Side-chain substitutions in a nanobody designed against argininosuccinate lyase

The target is argininosuccinate lyase from Alphaproteobacteria, possibly a single domain of it.

Target sequence: MTLMMARTNHWTALLVGAAALLISTGAEAGSYRFNLHNSTSQYVITSFKTKENGVWSSNWLNSSIQPGETAVMEWNSDEGDCVVPFRVGWKGYETEQFQADWCKVTNIYMQDEGFTWD

Starting nanobody, numbered sequentially along the chain: QVQLVESGGGSVQPGGSLRLSCVVSGYISSITFIGWFRQVPGKGLEWVSGIDRSISFPYYADSVKGRFTISQDNAKNTVYLQMNSLKPEDTAMYYCAAAPGVWRSSSKYTYWGKGTQVTVSS

This is the structural model for those sequences.
Amino acid sequence: MTLMMARTNHWTALLVGAAALLISTGAEAGSYRFNLHNSTSQYVITSFKTKENGVWSSNWLNSSIQPGETAVMEWNSDEGDCVVPFRVGWKGYETEQFQADWCKVTNIYMQDEGFTWD
Amino acid sequence: QVQLVESGGGSVQPGGSLRLSCVVSGYISSITFIGWFRQVPGKGLEWVSGIDRSISFPYYADSVKGRFTISQDNAKNTVYLQMNSLKPEDTAMYYCAAAPGVWRSSSKYTYWGKGTQVTVSS
């Protein structure tokens, strides 16, 4: 399954008590979208990056994601691998590397000591 | 019901190696993460390493990174923890546990093995 080739410079997060939407060039009615939930108690998400062909992307976020907020994220393409490394940056903390099968992710919930998805 | 059985513990001298095994039986589709914890008597559980079995992706605590390697053999439903360059401070009861997400907190793990003892002494 080959779904994700990100053009990583066109992601937007906006808080309106719920996630807001920005659609980049190449967005389609199929689901290239997922929700990034900051479900942590106090950590601010400052960056989201993916690693493709050994190279880390630029930051997907236009603004930080506060505890309790959700960002609507969108891949730029339906091409690429489902399993893609990602890195979440935190205000005042080092970025950790994670990996997920993004073809199975509609929501990803970052918490203080880990994450889960559905 | 998921059940976990550890094996491979034992006694070694500093600098030695051991390989722990965690045989996973049963299945719940949302329970894909296997973690290793260790406990020294009188102390709490310490997360050591974990693996997302669905994508075979490993995670390590800083204290073991570069010395321990977690892996799996899905045909045998077994997760391995290869422990190299063992130190006396690695002496502990080691447990494998299963969770529905990538977690370092023991409170997030639903199923636990009974543990296997690792002793590193001269």
């Amino acid at each position: 399954m080959t779904l994700m080739m990100a053009r990583t410079n066109h992601w937007t997060a906006l808080l309106v008590g719920a996630a807001a939407l920005l659609i980049s060039t190449g967005a389609e009615a199929g689901s290239y979208r997922f929700n990034l939930h900051n479900s942590t108690s106090q950590y601010v998400i400052t960056s989201f990056k993916t690693k493709e062909n050994g190279v880390w992307s630029s930051n997907w976020l236009n603004s930080s994601i506060q505890p309790g907020e959700t960002a609507v994220m969108e891949w730029n393409s339906d091409e690429g691998d489902c399993v893609v490394p990602f890195r979440v940056g935190w205000k005042g903390y080092e970025t950790e590397q994670f990996q997920a099968d993004w073809c199975k992710v509609t929501n990803i919930y970052m918490q203080d000591e880990g994450f889960t998805w559905d | 019901q998921v059940q976990l059985v550890e094996s491979g513990g034992g006694s070694v001298q500093p600098g030695g190696s051991l390989r722990l095994s965690c045989v996973v039986s049963g299945y719940i589709s949302s329970i894909t993460f296997i973690g290793w914890f260790r406990q020294v008597p009188g102390k709490g559980l310490e997360w050591v390493s974990g693996i997302d079995r669905s994508i075979s992706f490993p995670y390590y605590a800083d204290s073991v990174k570069g010395r321990f390697t977690i892996s799996q053999d899905n045909a045998k439903n077994t997760v391995y923890l290869q422990m190299n360059s063992l130190k006396p401070e690695d002496t502990a009861m080691y447990y494998c546990a299963a969770a529905p997400g990538v977690w370092r907190s023991s409170s997030k793990y639903t199923y636990w093995g009974k543990g296997t003892q690792v002793t590193v002494s001269s």

Every structure and effect described here is computed, with outcomes resting on how a predictive model rates the interface rather than on any measurement.

The first step makes two substitutions in the nanobody, I28T in CDR1 and Y109F in CDR3. Neither original residue has a lasting contact with the target. The pair is predicted to be tolerated, with binding about the same. T28 and F109 also stay clear of the target, which probably explains why a smaller side chain and a lost hydroxyl matter so little. The starting sequence remains the working design.

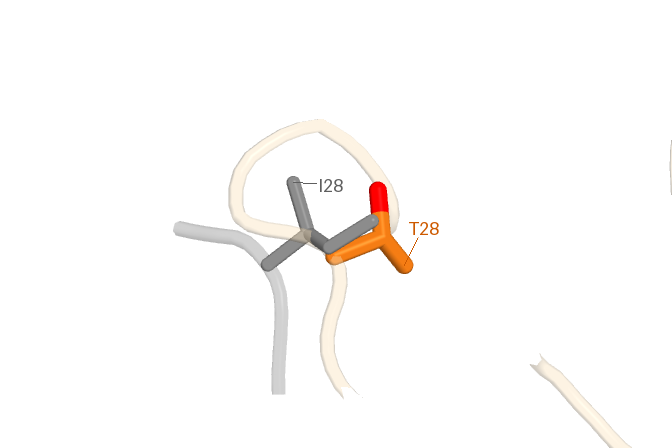
Nanobody substitution I28T, with the old side chain gray and the new one orange; target residues, blue in these close-ups, are too distant to be drawn here. In every panel, a dashed line is a polar contact in that particular model; some don't hold up in repeat predictions, and the text doesn't count them.

The next step combines F57S in CDR2 with R104V in CDR3. F57 rests against target F98 and Q99, while R104 forms a salt bridge with target E96 and a backbone-to-backbone hydrogen bond with target E113. Computed binding goes down sharply, and the model cannot place the variant reliably. Serine gives up a broad aromatic surface and valine gives up a positive charge. Either loss could be responsible, and neither substitution is kept.

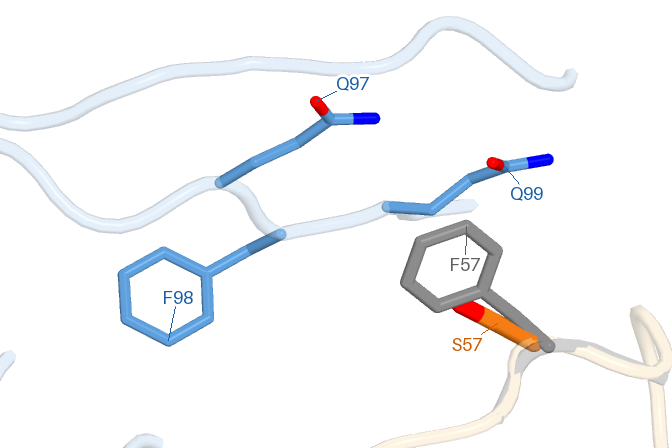
F57S near target Q97, F98 and Q99, with the variant overlaid on the earlier design's pose.

Y59R in CDR2 is then paired with G101A in CDR3. Y59 lies against target F98 and hydrogen-bonds to the backbone of target Q99; G101 only grazes target F115, T116 and W117. This variant comes out far behind in the prediction, again without a dependable binding position. Arginine may be a poor partner for the nonpolar ring of target F98, or the added methyl of alanine may crowd the CDR3 loop. The working design is unchanged.

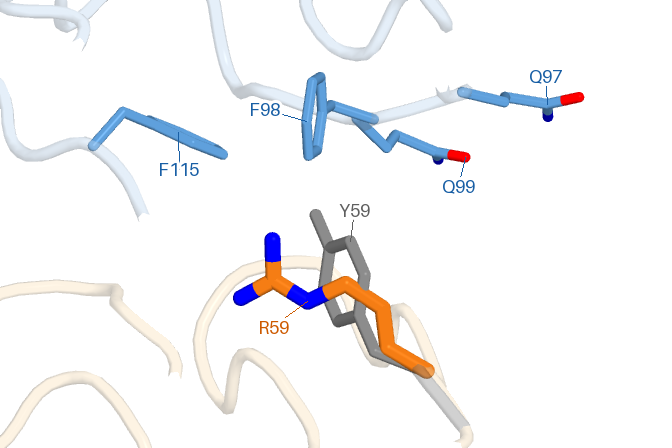
Y59R near target Q97, F98, Q99 and F115, with the variant overlaid on the earlier design's pose.

Y59R appears again, now with W103F in CDR3. Alongside the contacts of Y59 with target F98 and Q99, this step involves those of W103, whose large ring system spreads over target Q111, E113, G114, F115 and T116. The combination is predicted to be very damaging and is discarded. Its placement is too uncertain to show new contacts. Phenylalanine would cover less surface than tryptophan, but with Y59R also present, the cost of W103F alone is unknown.

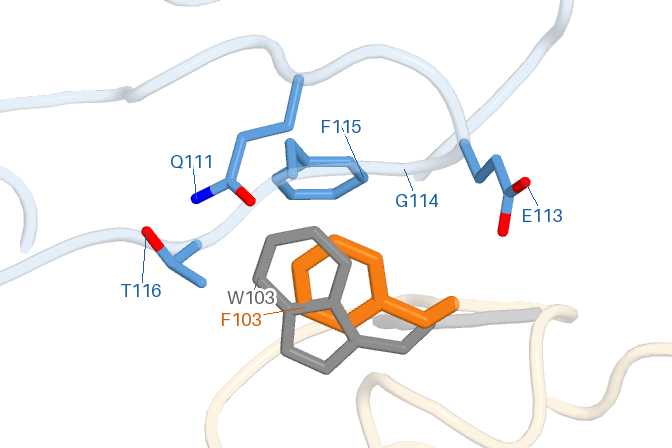
W103F beside target Q111, E113, G114, F115 and T116.

F57P and Y59F together alter the CDR2 aromatic residues that meet target F98 and Q99. By the model, the variant is less likely to bind, and no clear arrangement of the complex emerges. Proline removes a ring and restricts the backbone, while phenylalanine lacks the hydroxyl with which Y59 can reach the backbone of target Q99. Their effects cannot be separated, and both are dropped.

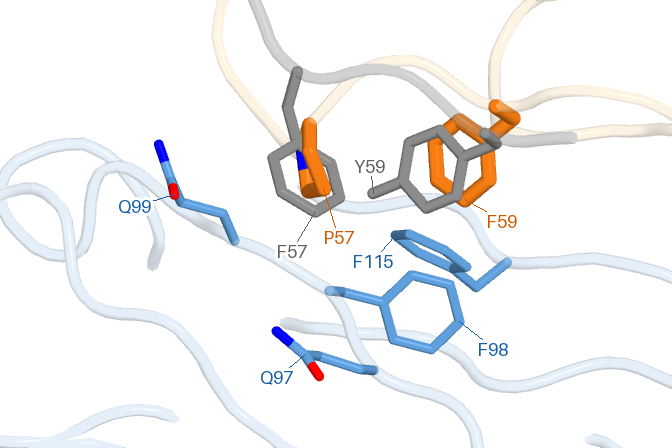
Y59F and F57P beside target Q97, F98, Q99 and F115.

V102I adds a single carbon to a CDR3 residue that lies against target F115 and shares a backbone-to-backbone hydrogen bond with it. Computed binding falls steeply, and the model no longer settles on a complex. Backbone pairing holds two chains at a closely defined distance, so a plausible reading is that there is room for valine and little more. V102 stays.

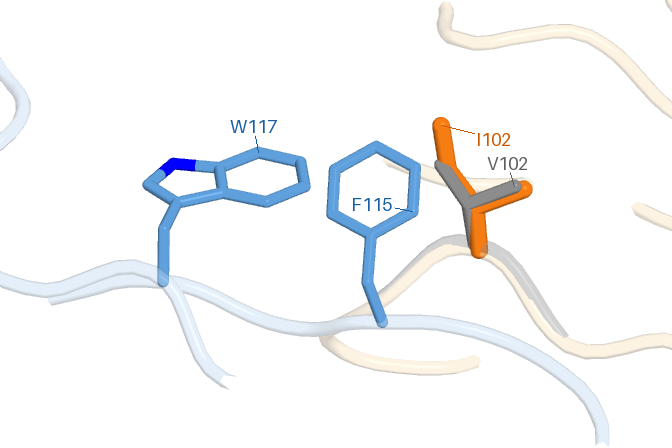
V102I beside target F115 and W117.

The following step makes S56N and F57Y in CDR2. S56 has no persistent contact with the target, and F57 leans on target F98 and Q99. The pair is predicted to be advantageous and enters the working design. Y57 keeps the same partners, N56 remains out of contact, and nanobody V102 now also touches target W117. Tyrosine preserves the aromatic surface while adding a polar tip, which may suit this partly polar strand, although the contacts do not reveal which substitution helps.

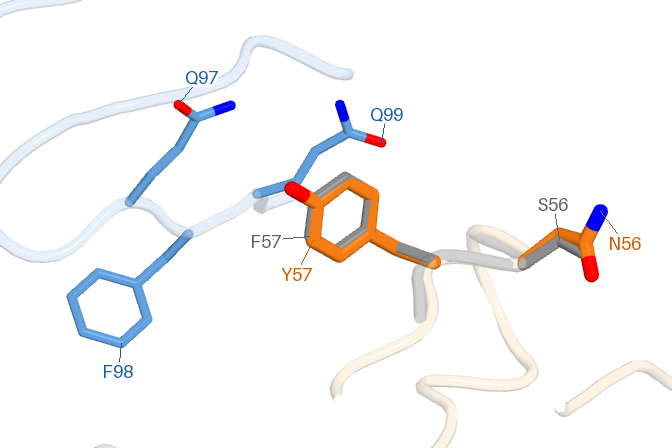
F57Y and S56N with target Q97, F98 and Q99.

Y59M, made alone, replaces the tyrosine that touches target F98 and hydrogen-bonds to the backbone of target Q99. The variant is much less likely to bind, by the model, and its position on the target is unresolved. Methionine is nonpolar, but its flexible, unbranched chain may not present a well-defined surface to target F98. The working design retains Y59.

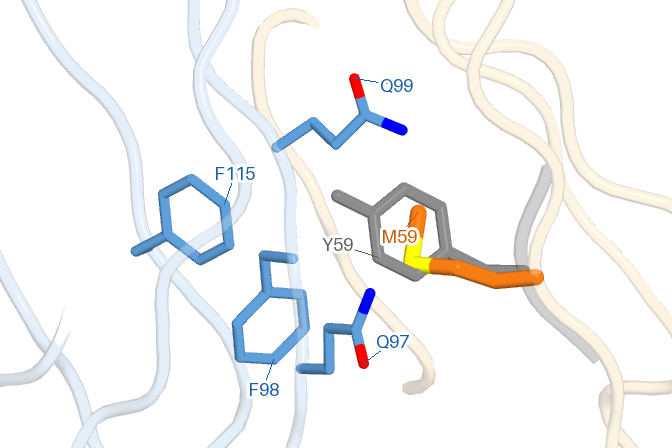
Y59M beside target Q97, F98, Q99 and F115.

Next come T32D in CDR1 and P100K in CDR3. T32 brushes target W117, and P100 makes a backbone hydrogen bond to target T116. Computed binding goes up, so both substitutions are carried forward. D32 has no regular target contact, and K100 only skims target T116 and W117, without the earlier hydrogen bond. These contacts do not explain the gain. Replacing proline may let CDR3 settle differently, but that is conjecture.

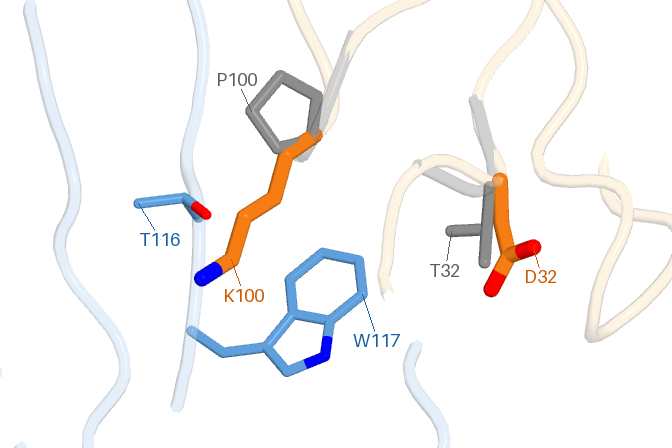
P100K and T32D near target T116 and W117.

R53I and I55V in CDR2 are then made with S105D in CDR3. R53 stands clear of the target, I55 sits against target V83, Q99 and A100, and S105 touches target E113. The variant comes out ahead in the prediction and becomes the working design.

I53 remains out of contact, and D105 still lies against target E113. V55 touches target V83, Q99 and D101 and makes a backbone hydrogen bond to target Q99. Elsewhere on the nanobody, D32 now meets target W117, Y57 hydrogen-bonds to target Q97, and R104 adds a salt bridge to target E113, while K108 loses its hydrogen bond to target Q111. The shorter valine may let CDR2 approach the target strand more closely, though the gain belongs to the three substitutions together.

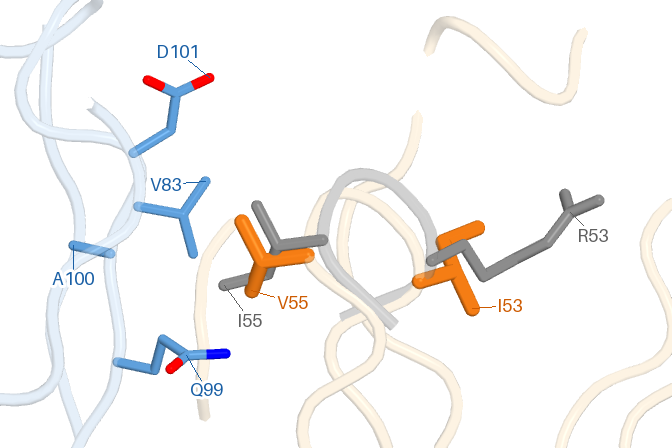
I55V and R53I with target V83, Q99, A100 and D101.

D32K reverses the charge of the CDR1 residue beside target W117, and the accompanying V55L enlarges the CDR2 residue next to target V83, Q99 and D101. Computed binding drops by a wide margin, and the pair is set aside.

K32 still touches target W117 and hydrogen-bonds to its backbone, and nanobody K100 and K108 regain hydrogen bonds to target T116 and Q111, respectively. However, L55 meets target V83, Q99 and A100 without the backbone hydrogen bond or the D101 contact. Y57 parts from target F98, and R104 loses its salt bridge to target E113. Leucine may be pushing CDR2 outward, although K32 could also contribute. New hydrogen bonds evidently do not guarantee a better prediction.

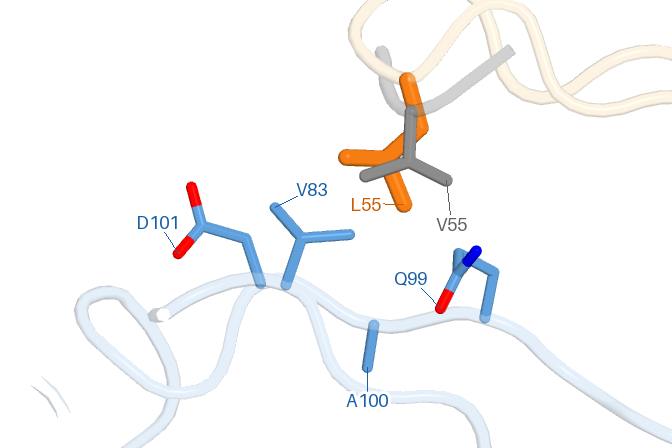
V55L beside target V83, Q99, A100 and D101.

Y59L is another single substitution of the tyrosine that contacts target F98 and the backbone of target Q99. It is predicted to be advantageous and joins the working design. L59 keeps the contact with target F98 but gives up the hydrogen bond, and nanobody Y57 now rests against target Q97 as well. That hydrogen bond is therefore dispensable here. A compact, branched side chain may fit target F98 while leaving Y57 room to settle. The contrast with methionine could reflect shape, or the other substitutions adopted since Y59M was tried.

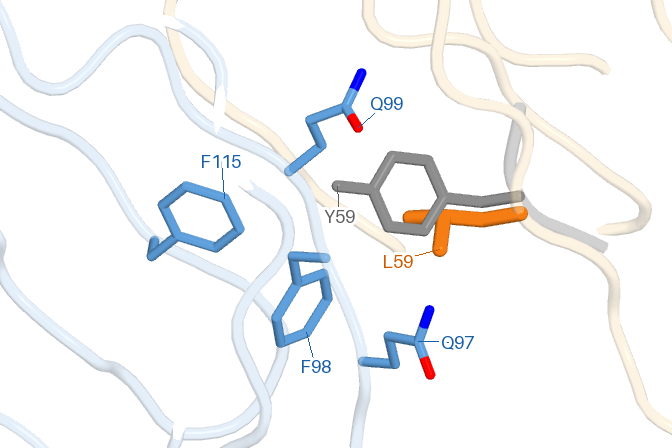
Y59L beside target Q97, F98, Q99 and F115.

D52G and Y57F both lie in CDR2. D52 has only glancing contact with target Q99 and W117, whereas Y57 lies along target Q97, F98 and Q99 and hydrogen-bonds to Q97. The prediction puts this variant far behind, and it is not retained. F57 covers the same residues but cannot make the hydrogen bond, G52 has no target contact, and nanobody W103 loses touch with target T116. The missing hydroxyl is one likely cause; a loop loosened by glycine is another.

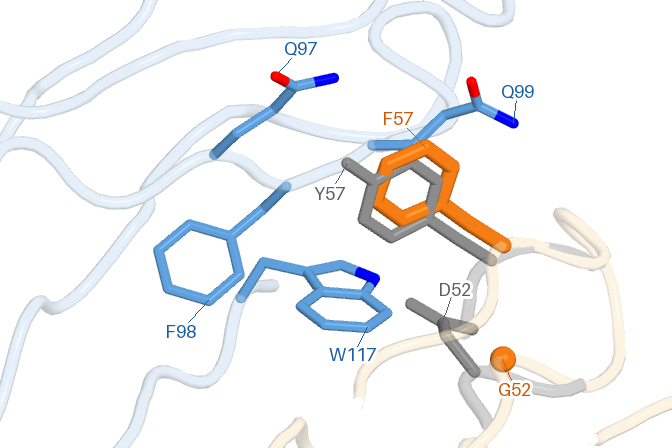
Y57F and D52G with target Q97, F98, Q99 and W117.

S54E is combined with V55I, again in CDR2. S54 lightly brushes target W117. V55 nestles against target V83, Q99, A100 and D101, with its backbone hydrogen bond to Q99. The pair is predicted to be strongly damaging, so the working design stands.

E54 forms a salt bridge with target K104, and nanobody W103 picks up target F115. Yet I55 loses the D101 contact and the backbone hydrogen bond, and nanobody R104 loses its salt bridge to target E113. The same losses accompanied leucine at position 55, which suggests that larger side chains hold the loop away from the target, though neither was tested alone.

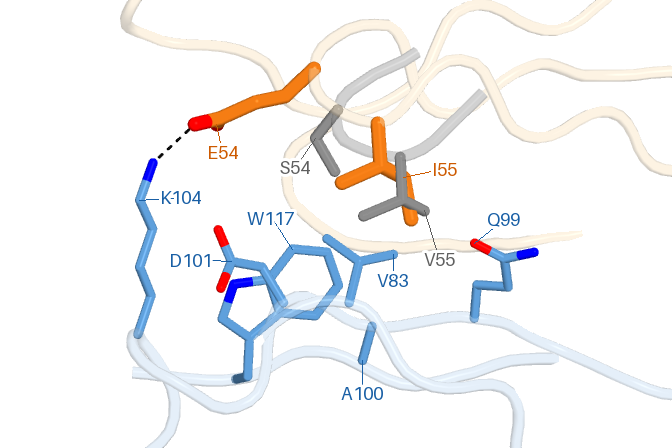
V55I and S54E with target V83, Q99, A100, D101, K104 and W117.

R104Y replaces the CDR3 arginine that forms salt bridges with target E96 and E113 and pairs with the backbone of E113. Computed binding goes down. Y104 preserves the backbone hydrogen bond and lies against target F98, while nanobody L59 gains a contact with target E96. These contacts apparently cannot make up for removing a positive charge from between acidic residues, and arginine is kept.

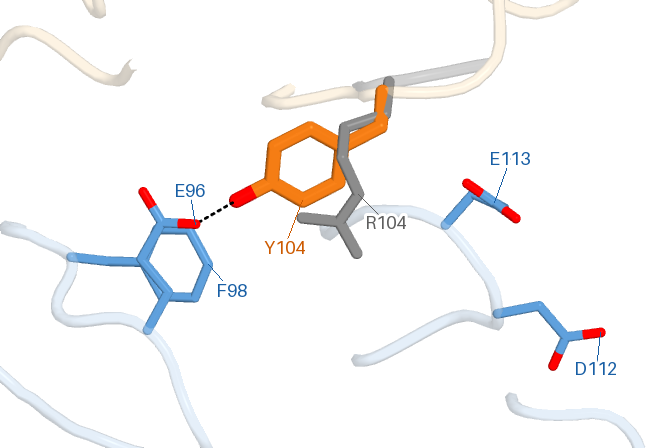
R104Y among target E96, F98, D112 and E113.

V55T and L59Y are then made together in CDR2, where V55 contacts target V83, Q99, A100 and D101, and L59 contacts target F98. By the model, this variant is less likely to bind, and neither substitution is adopted.

T55 keeps the backbone hydrogen bond to target Q99 but loses target D101. Y59 touches target F98 and restores its hydrogen bond to the backbone of target Q99. Nanobody W103 gains target F115, while Y57 no longer rests against target Q97. Reversing the favorable Y59L could account for the decline by itself, so any cost of placing polar threonine beside target V83 is uncertain.

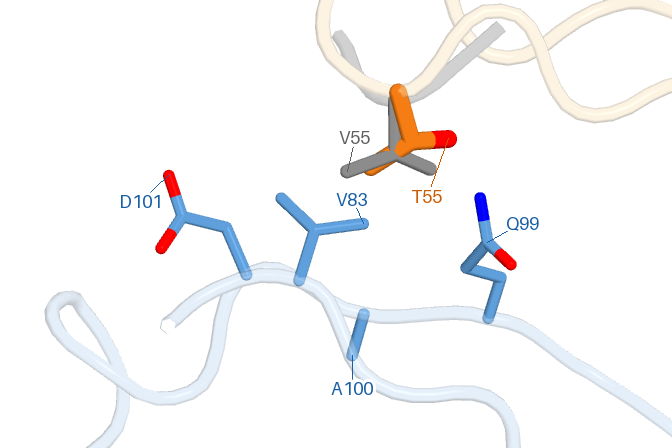
V55T beside target V83, Q99, A100 and D101.

The best design overall is the one completed by Y59L, carrying T32D, R53I, I55V, S56N, F57Y, Y59L, P100K and S105D. It comes out far ahead of the starting nanobody in the prediction, and its interface is modelled with confidence.

Final nanobody sequence: QVQLVESGGGSVQPGGSLRLSCVVSGYISSIDFIGWFRQVPGKGLEWVSGIDISVNYPLYADSVKGRFTISQDNAKNTVYLQMNSLKPEDTAMYYCAAAKGVWRDSSKYTYWGKGTQVTVSS

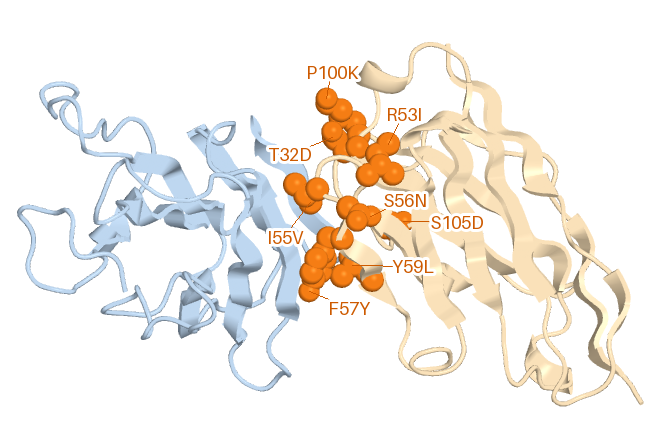
The whole final complex, with the target pale blue, the nanobody pale orange and side chains that differ from the start as orange spheres.

For this target, the predictions favor a binder that fits closely along two stretches, E96 to D101 and Q111 to W117. CDR2 covers most of the first. The preferred combination is a small, nonpolar valine at nanobody position 55 beside target V83, a tyrosine at 57 that can both lie along the strand and hydrogen-bond to target Q97, and a leucine at 59 against target F98. CDR3 covers the second, with valine at 102 paired to the backbone of target F115, a broad tryptophan at 103, and a positively charged arginine at 104 reaching target E96 and E113. Nanobody D32 and D105 add contacts with target W117 and E113, though their separate contributions are unknown.

The clearest substitutions to avoid, each predicted to be damaging on its own, are isoleucine at 102, tyrosine at 104 and, in the design where it was tried, methionine at 59. Evidence from combined substitutions also weighs against larger side chains at 55, loss of the ring or hydroxyl at 57, and arginine at 59. An added salt bridge or hydrogen bond is not favored when it comes at the expense of the close fit of these two loops.